The target was a thioredoxin-dependent peroxiredoxin from Bacteroidota.

Target sequence: MNIKVGEKLPEFELPNEKEEFVSNNSLLGSKYVLFFYPKDDSPGCTKEACSIRDNFRDIKKRGYKIFGVSPDKSKKHQKFIDKYEFQYSLLADTEKKMIMDFGLWGPKKFMGREITGVYRTTVIVDENGVVSSIIKKVVTKSHGEQILAELDAIEADSASVS

Starting minibinder: DENEAFAAGLSPEERRRARREARRDAREVIRQLRSSDYPDGDDPLDDLIYHIPDYGVSPEVRYLALFLRPHISALDRREIEAAIEANAR

In silico complex, binder last:
């Protein structure tokens, strides 16, 4: 993994589901959540995306934009959004450049066999483009709640006087 | 029974091996789903579906899907079974 809390993200520029480009530079001044997942419309990715959908209003109220990232094309992203009525955008990393630059592509085990794929990961980024938190252990069915708990932890650390 | 029709051509030994391997895998998948603890960092139902196109639909995969049925949702069953059908040709 090539991303660390307290550091700026590697540069990215990707089209969303409407083929509109989103980049580090276009997001400066905004807080945001990036959730990386392997494939649109699979059971786990659907659970994850729907959990975030069901918590979208609360995440937005904390001042965060939300973007999903997978290798699927913009058209497939638009179909996924339409099917489940997501209120947030999905970025098409079809060449896997962003995924690989972040170090989120590699070997995984499935039942004793090695497969290669996307490491399901969520990154929370502040308004200066600096990583506030990384969720490596994604619980797909309750991932929206995981994000909110992490936002609570970030806010508690900011409020603390040690 | 009819849910095992795919196994009709297997020897008794091949069937026992496939069932044994699939039960071991099913126990681990069920444990991960119930605990929400994914040591490999991913939802095991997604990994199963992602695995099928690359490695094919073995007797072990078919038994795994069969053993998982009572422990997963109807939607998840449909997605796994569709992936098997699409790749079983």
């Amino acid at each position: 993994m090539n991303i660390k809390v307290g550091e700026k993200l590697p540069e990215f520029e990707l089209p969303n589901e409407k083929e509109e480009f989103v980049s580090n530079n276009s997001l400066l001044g905004s807080k945001y959540v990036l959730f990386f997942y392997p494939k649109d419309d699979s059971p786990g990715c659907t659970k994850e995306a729907c959990s975030i959908r069901d918590n979208f209003r609360d995440i937005k109220k904390r001042g965060y934009k939300i973007f999903g990232v997978s290798p699927d094309k913009s058209k497939k992203h638009q179909k996924f959004i339409d099917k489940y009525e997501f209120q947030y955008s999905l970025l098409a990393d079809t060449e896997k450049k962003m995924i690989m630059d972040f170090g989120l592509w590699g070997p995984k085990k499935f039942m004793g066999r090695e497969i290669t794929g996307v490491y399901r990961t969520t990154v929370i980024v502040d308004e200066n483009g600096v990583v506030s938190s990384i969720i490596k252990k994604v619980v797909t069915k309750s991932h929206g709640e995981q994000i909110l708990a992490e936002l609570d932890a970030i806010e508690a650390d900011s409020a603390s006087v040690s | 029974d009819e849910n095992e029709a795919f196994a009709a051509g297997l020897s008794p030994e091949e069937r026992r091996r496939a069932r044994r391997e699939a039960r071991r895998d099913a126990r681990e998948v069920i444990r991960q789903l119930r605990s929400s603890d994914y040591p490999d960092g991913d939802d095991p139902l997604d990994d199963l579906i992602y695995h099928i196109p690359d490695y094919g639909v073995s007797p072990e995969v078919r038994y795994l899907a069969l053993f998982l049925r009572p422990h997963i949702s109807a939607l998840d069953r449909r997605e796994i079974e569709a992936a098997i059908e699409a790749n079983a040709r």

All structures and changes in binding described here were predicted, not measured.

## Variant 1: L48Q/D76V

L48Q/D76V ranked lower than the starting design, which remained the current lead. L48, in the binder's second helix, had rested against target F110, while D76, in the fourth, had touched target P43 and formed a salt bridge with target K47. The variant could not be placed reliably, so losing either the hydrophobic contact or the charge pair might have been responsible.

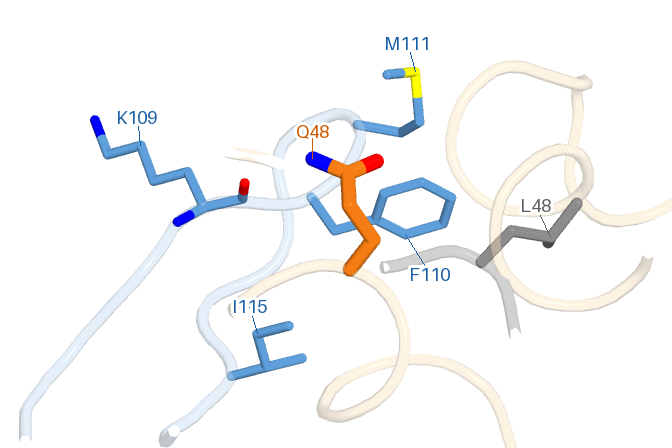
L48Q overlaid on the earlier pose near target F110, with the old side chain gray, the new one orange and target residues blue. In every panel, a dashed line is a polar contact in that particular model; the text follows the consensus of the predictions, so the two can differ.

## Variant 2: G41T/Y55N

G41T/Y55N was predicted to impair binding. Binder loop residue G41 had only grazed target R120, whereas Y55, in helix 2, had hydrogen-bonded to the backbone of target E114 and lain against I115. No dependable pose emerged, but asparagine may have been too short to replace tyrosine.

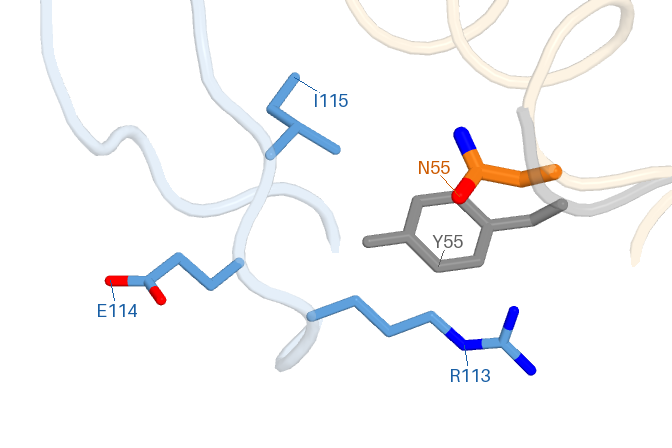
Y55N overlaid on the earlier pose beside target R113, E114 and I115.

## Variant 3: R78A

R78A was predicted to be neutral and was not kept. Neither side chain at this helix 4 position made a persistent target contact, which fits the outcome. Elsewhere, binder Y50 came to touch target G117.

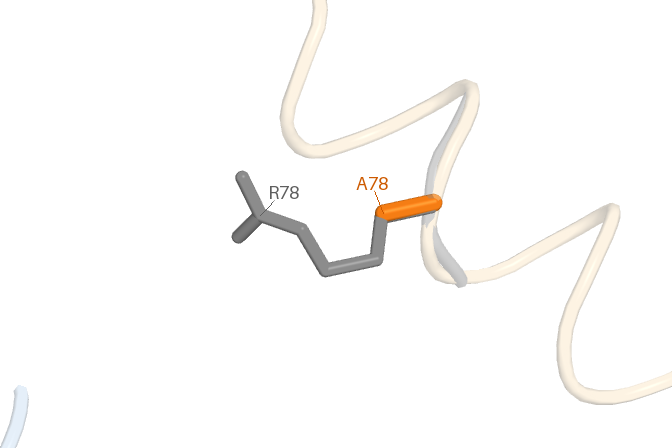
R78A, with the earlier binder overlaid on the new pose and no target residue close enough to draw.

## Variant 4: G41W/D46S

Predicted binding was weaker with G41W/D46S. From helix 2, D46 had hydrogen-bonded to target S42 and the backbone of G44 and C45, and paired with target R120. Serine, shorter and uncharged, probably could not sustain this network, although the pose was uncertain and the bulky tryptophan in the loop may also have mattered.

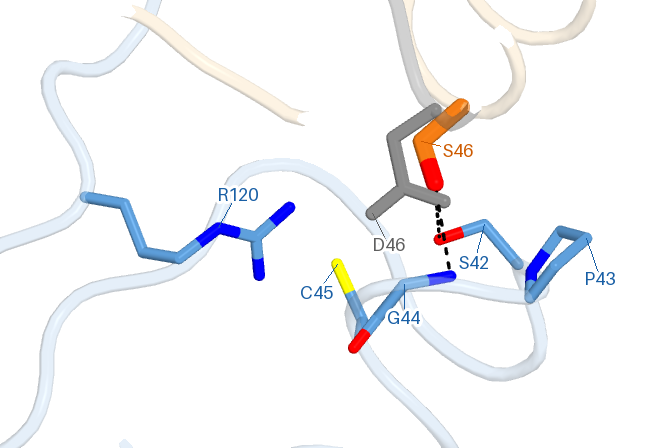
D46S among target S42, G44, C45 and R120.

## Variant 5: D54Q

D54Q ranked far higher and became the current lead. The aspartate, in helix 2, had no lasting target contact, but glutamine packed against target I115 and T116 and hydrogen-bonded to the T116 backbone. Its longer reach and its amide, which can donate as well as accept hydrogen bonds, probably suited this strand. Binder I49 and Y50 also gained contacts with target K39 and G117, respectively, while binder E79 left target P43.

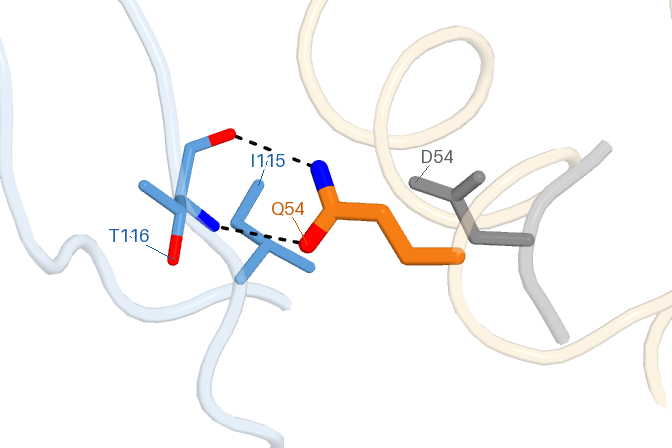
D54Q beside target I115 and T116.

## Variant 6: D46K/E79L

D46K/E79L was computed to be highly unfavorable, and no reliable complex was obtained. E79L removed a helix 4 negative charge near target D41, but D46K replaced the hydrogen-bonding partner of target S42 with a positive charge near target R120. That reversal was the likelier cause, though it was not tested alone.

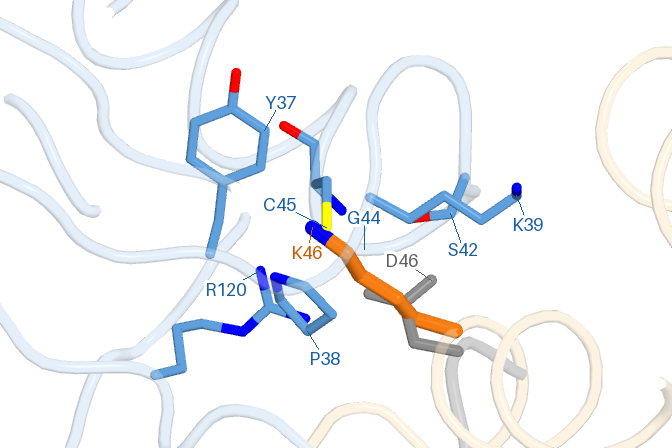
D46K overlaid on the earlier pose near target S42, C45 and R120.

## Variant 7: Q54H

With Q54H, predicted binding was much weaker. Histidine kept none of glutamine's contacts with target I115 and T116. Binder I49 also lost target K39, and binder Y50 lost a hydrogen bond to the target P38 backbone. A rigid ring apparently could not substitute for the flexible amide.

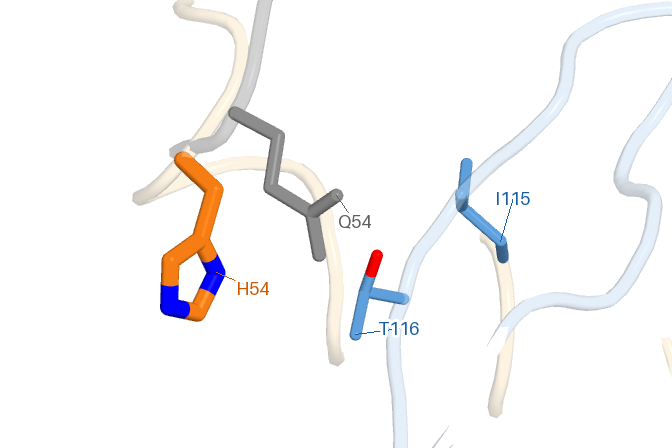
Q54H beside target I115 and T116.

## Variant 8: L45F

L45F ranked far below the current lead. L45, in helix 2, had sat against target P43. Phenylalanine is also hydrophobic, so its size or shape was the probable difficulty, but there was no trustworthy pose to confirm this.

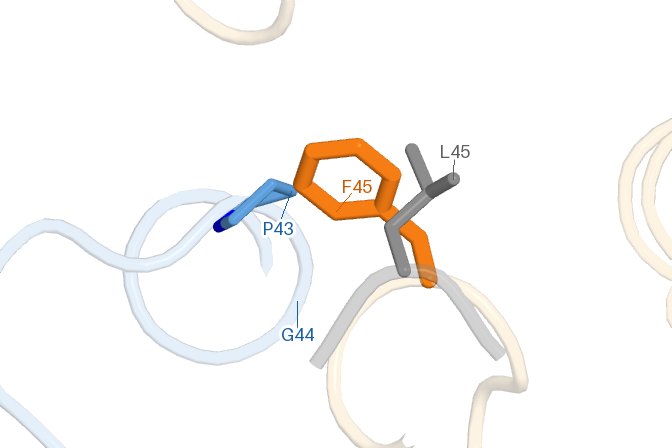
L45F overlaid on the earlier pose near target P43 and G44.

## Variant 9: Y38E/L45V

Y38E/L45V was predicted to be deleterious. Valine still touched target P43, and loop position 38 gave up only a glancing contact with target T140. However, binder D40 lost target K109 and binder D42 lost its salt bridge to target R120, suggesting that one or both mutations unsettled the intervening loop.

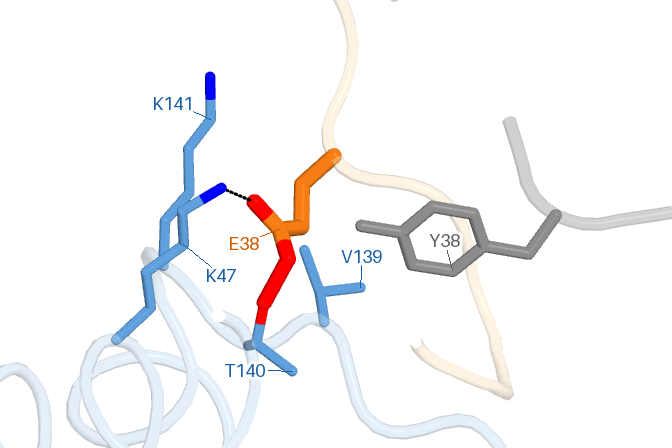
Y38E near target T140 and K141, with the earlier binder overlaid on the new pose.

## Variant 10: E28D

E28D weakened predicted binding. The helix 1 glutamate had packed against target M111, a contact that aspartate did not hold. Since the charge was unchanged, the shorter reach was probably at fault. Binder I49 and Y50 also parted from target K39 and G117.

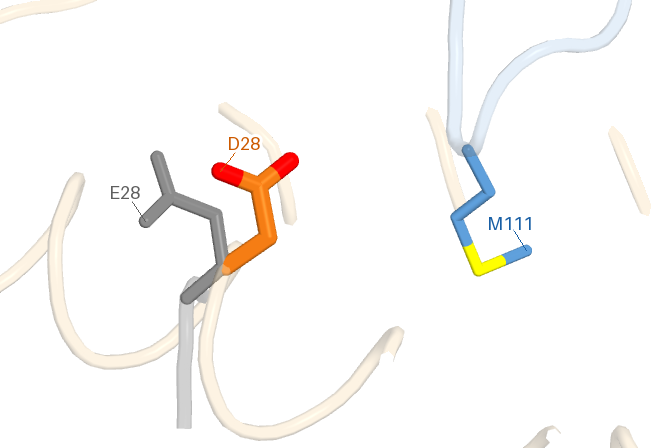
E28D beside target M111.

## Variant 11: Y50E/L75E

Y50E/L75E was predicted to improve binding, and both mutations were carried forward. In helix 2, E50 stayed against target P38, trading tyrosine's backbone hydrogen bond there and its contact with target G117 for a salt bridge to target K108. In helix 4, L75 had merely brushed target Y84. E75 hydrogen-bonded to it and paired with target K83, despite lying near the target's acidic D41. Either new charge pair could have contributed.

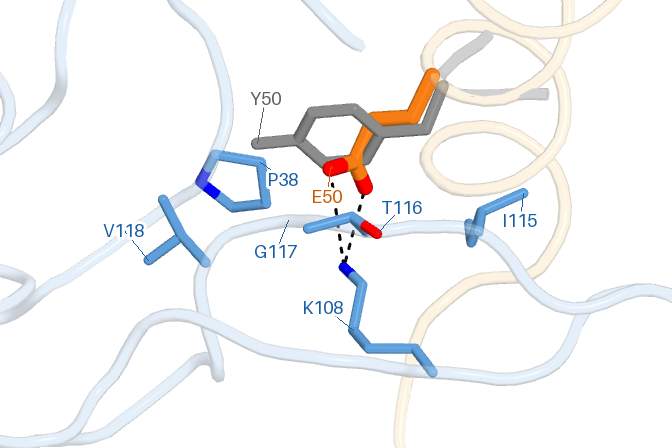
Y50E near target P38, K108 and G117.

## Variant 12: S36G/E79Q

S36G/E79Q ranked about level with the current lead and was set aside. Glycine removed a hydrogen bond from the binder loop to target K141, while Q79 still touched target D41 without repelling it. Binder E75 also lost its hydrogen bond to target Y84, so gains and losses may have cancelled.

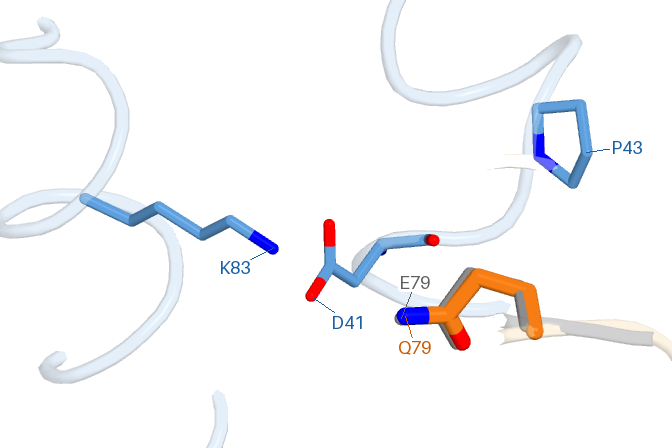
E79Q near target D41, P43 and K83.

## Variant 13: L45Y/Y55Q

L45Y/Y55Q was predicted to impair binding severely. L45 had contacted target P43, and Y55 had lain on target E114 and hydrogen-bonded to its backbone. The new pose was unresolved. The result echoed L45F, suggesting that position 45 tolerated rings poorly, but the share due to Y55Q remained unknown.

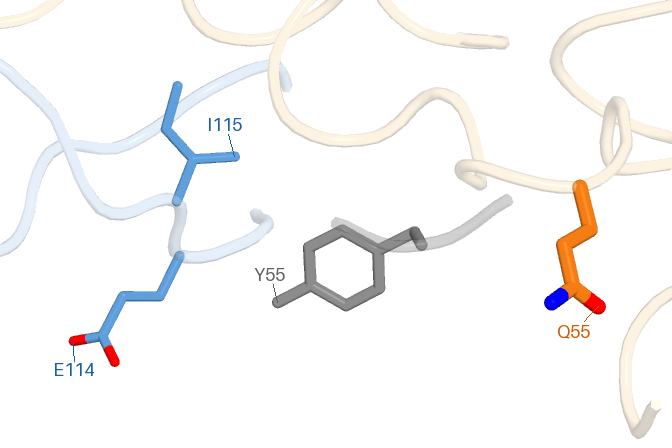
Y55Q overlaid on the earlier pose beside target E114 and I115.

## Variant 14: E79K

E79K was computed to be favorable and joined the current lead. Where glutamate had placed a like charge beside target D41, lysine formed a salt bridge. It also packed along target S42 and P43 and hydrogen-bonded to T46, Y84 and the D41 backbone. These gains apparently outweighed a lost contact between binder D40 and target K109.

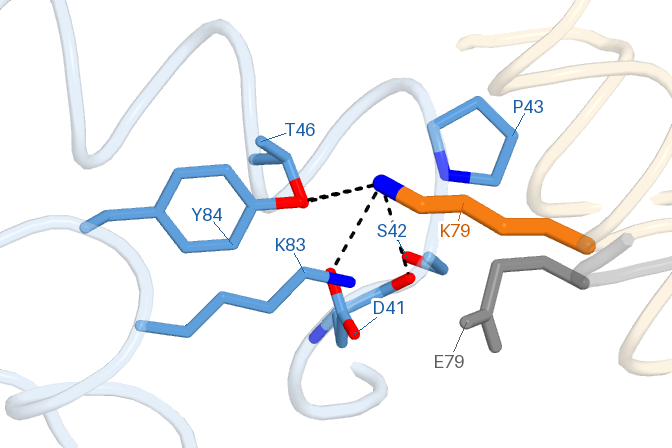
E79K among target D41, P43, T46 and Y84.

## Variant 15: E28D/H51W

E28D/H51W left predicted binding about the same and was not adopted. D28 again lost target M111. In helix 2, W51 retained histidine's contacts with target F110 and I115 and added R113, while binder Q54 gained packing on target T116. Because E28D alone had been unfavorable in an earlier lead, the larger ring may have compensated.

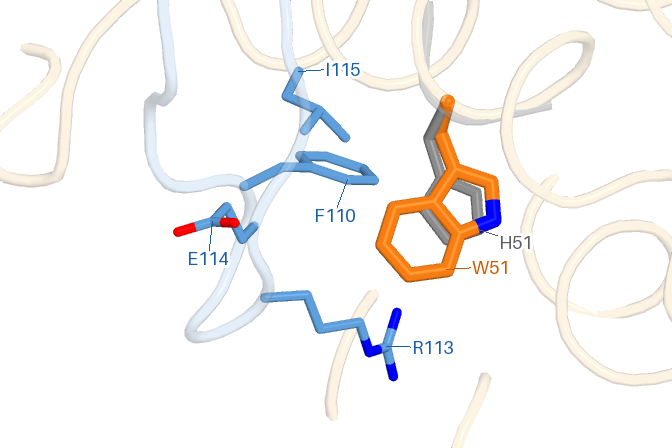
H51W near target F110, R113 and I115.

## Variant 16: L48K/E50L

L48K/E50L ranked much lower and yielded no dependable pose. One mutation put a charge where leucine had met target F110, and the other removed the salt bridge to target K108. As with L48Q, a polar replacement probably suited the aromatic surface poorly, though neither replacement was tested alone.

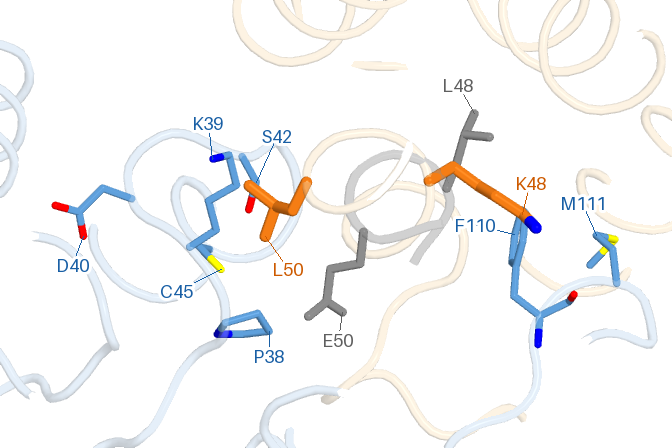
L48K/E50L overlaid on the earlier pose near target P38, F110 and M111.

## Variant 17: D47L/H51Y

Predicted binding was stronger with D47L/H51Y, which became the current lead. In helix 2, L47 stayed on target F110 but gave up aspartate's salt bridge to K108 and contact with I115. Y51 kept target F110 and I115 and, like tryptophan, reached R113.

Binder V29 also gained target F110, and binder D40 engaged target K109 and the M111 backbone, although binder D42 lost its pairing with target K108. Better hydrophobic coverage around F110 plausibly outweighed the lost charge pairs, but the credit could not be divided between the mutations.

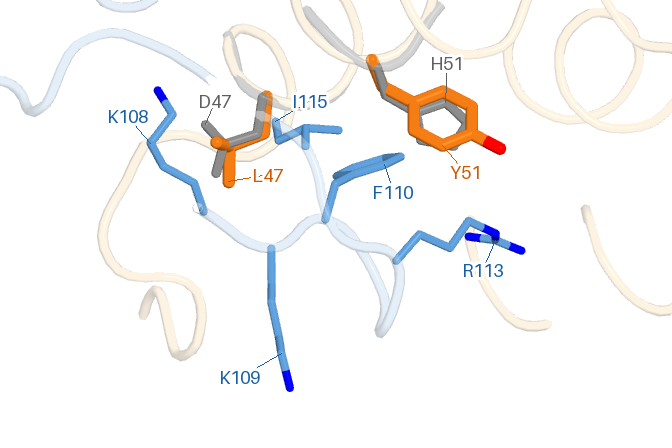
D47L/H51Y near target K108, F110, R113 and I115.

## Variant 18: E50S/K79Q

E50S/K79Q was computed to be neutral, leaving the current lead in place. The salt bridges from these positions to target K108 and D41 disappeared, but Q79 hydrogen-bonded to target D41 and T46. Binder D42, E75 and D76 paired with target K108, K83 and K47, respectively, perhaps compensating, although binder D40 and D43 lost polar contacts.

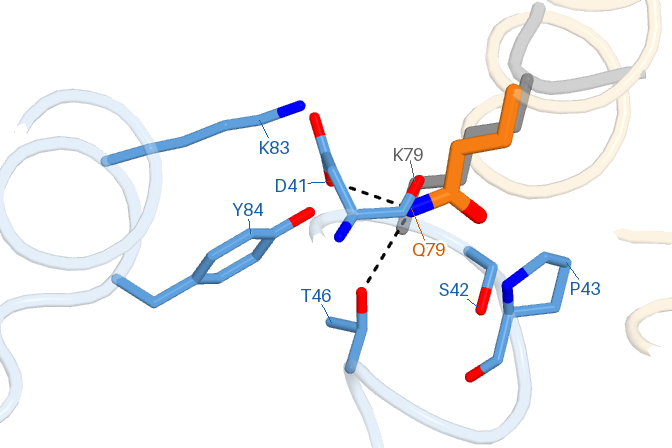
K79Q among target D41, P43, T46 and Y84.

## The final design

The best design was variant 17, which carried D47L/Y50E/H51Y/D54Q/L75E/E79K. It ranked far higher than the start, and its interface was modelled with confidence.

Final sequence: DENEAFAAGLSPEERRRARREARRDAREVIRQLRSSDYPDGDDPLDLLIEYIPQYGVSPEVRYLALFLRPHISAEDRRKIEAAIEANAR

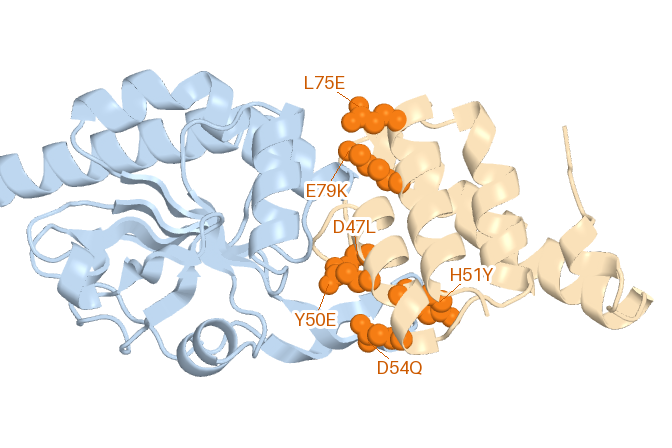
The final complex, with the target pale blue, the binder pale orange and side chains that differ from the start as orange spheres.

The predictions favored a binder that engaged two target surfaces. Along the strands bearing target K108 to G117, they favored glutamine at binder position 54 to reach the backbone, leucines at 47 and 48 against target F110, aromatic rings at 51 and 55, and glutamate at 28, long enough to meet target M111.

Around target D41 to T46, they favored aspartate at binder position 46 for its hydrogen bonds and pairing with target R120, leucine at 45 against target P43, and lysine over glutamate at 79. Glutamates at 50 and 75, near target lysines, were favorable together, although individual salt bridges appeared replaceable.

The clearest choices to avoid were an aromatic ring at 45, aspartate or histidine at 54, and a shortened side chain at 28. Paired mutations also argued against replacing binder D46 or Y55, or making position 48 polar.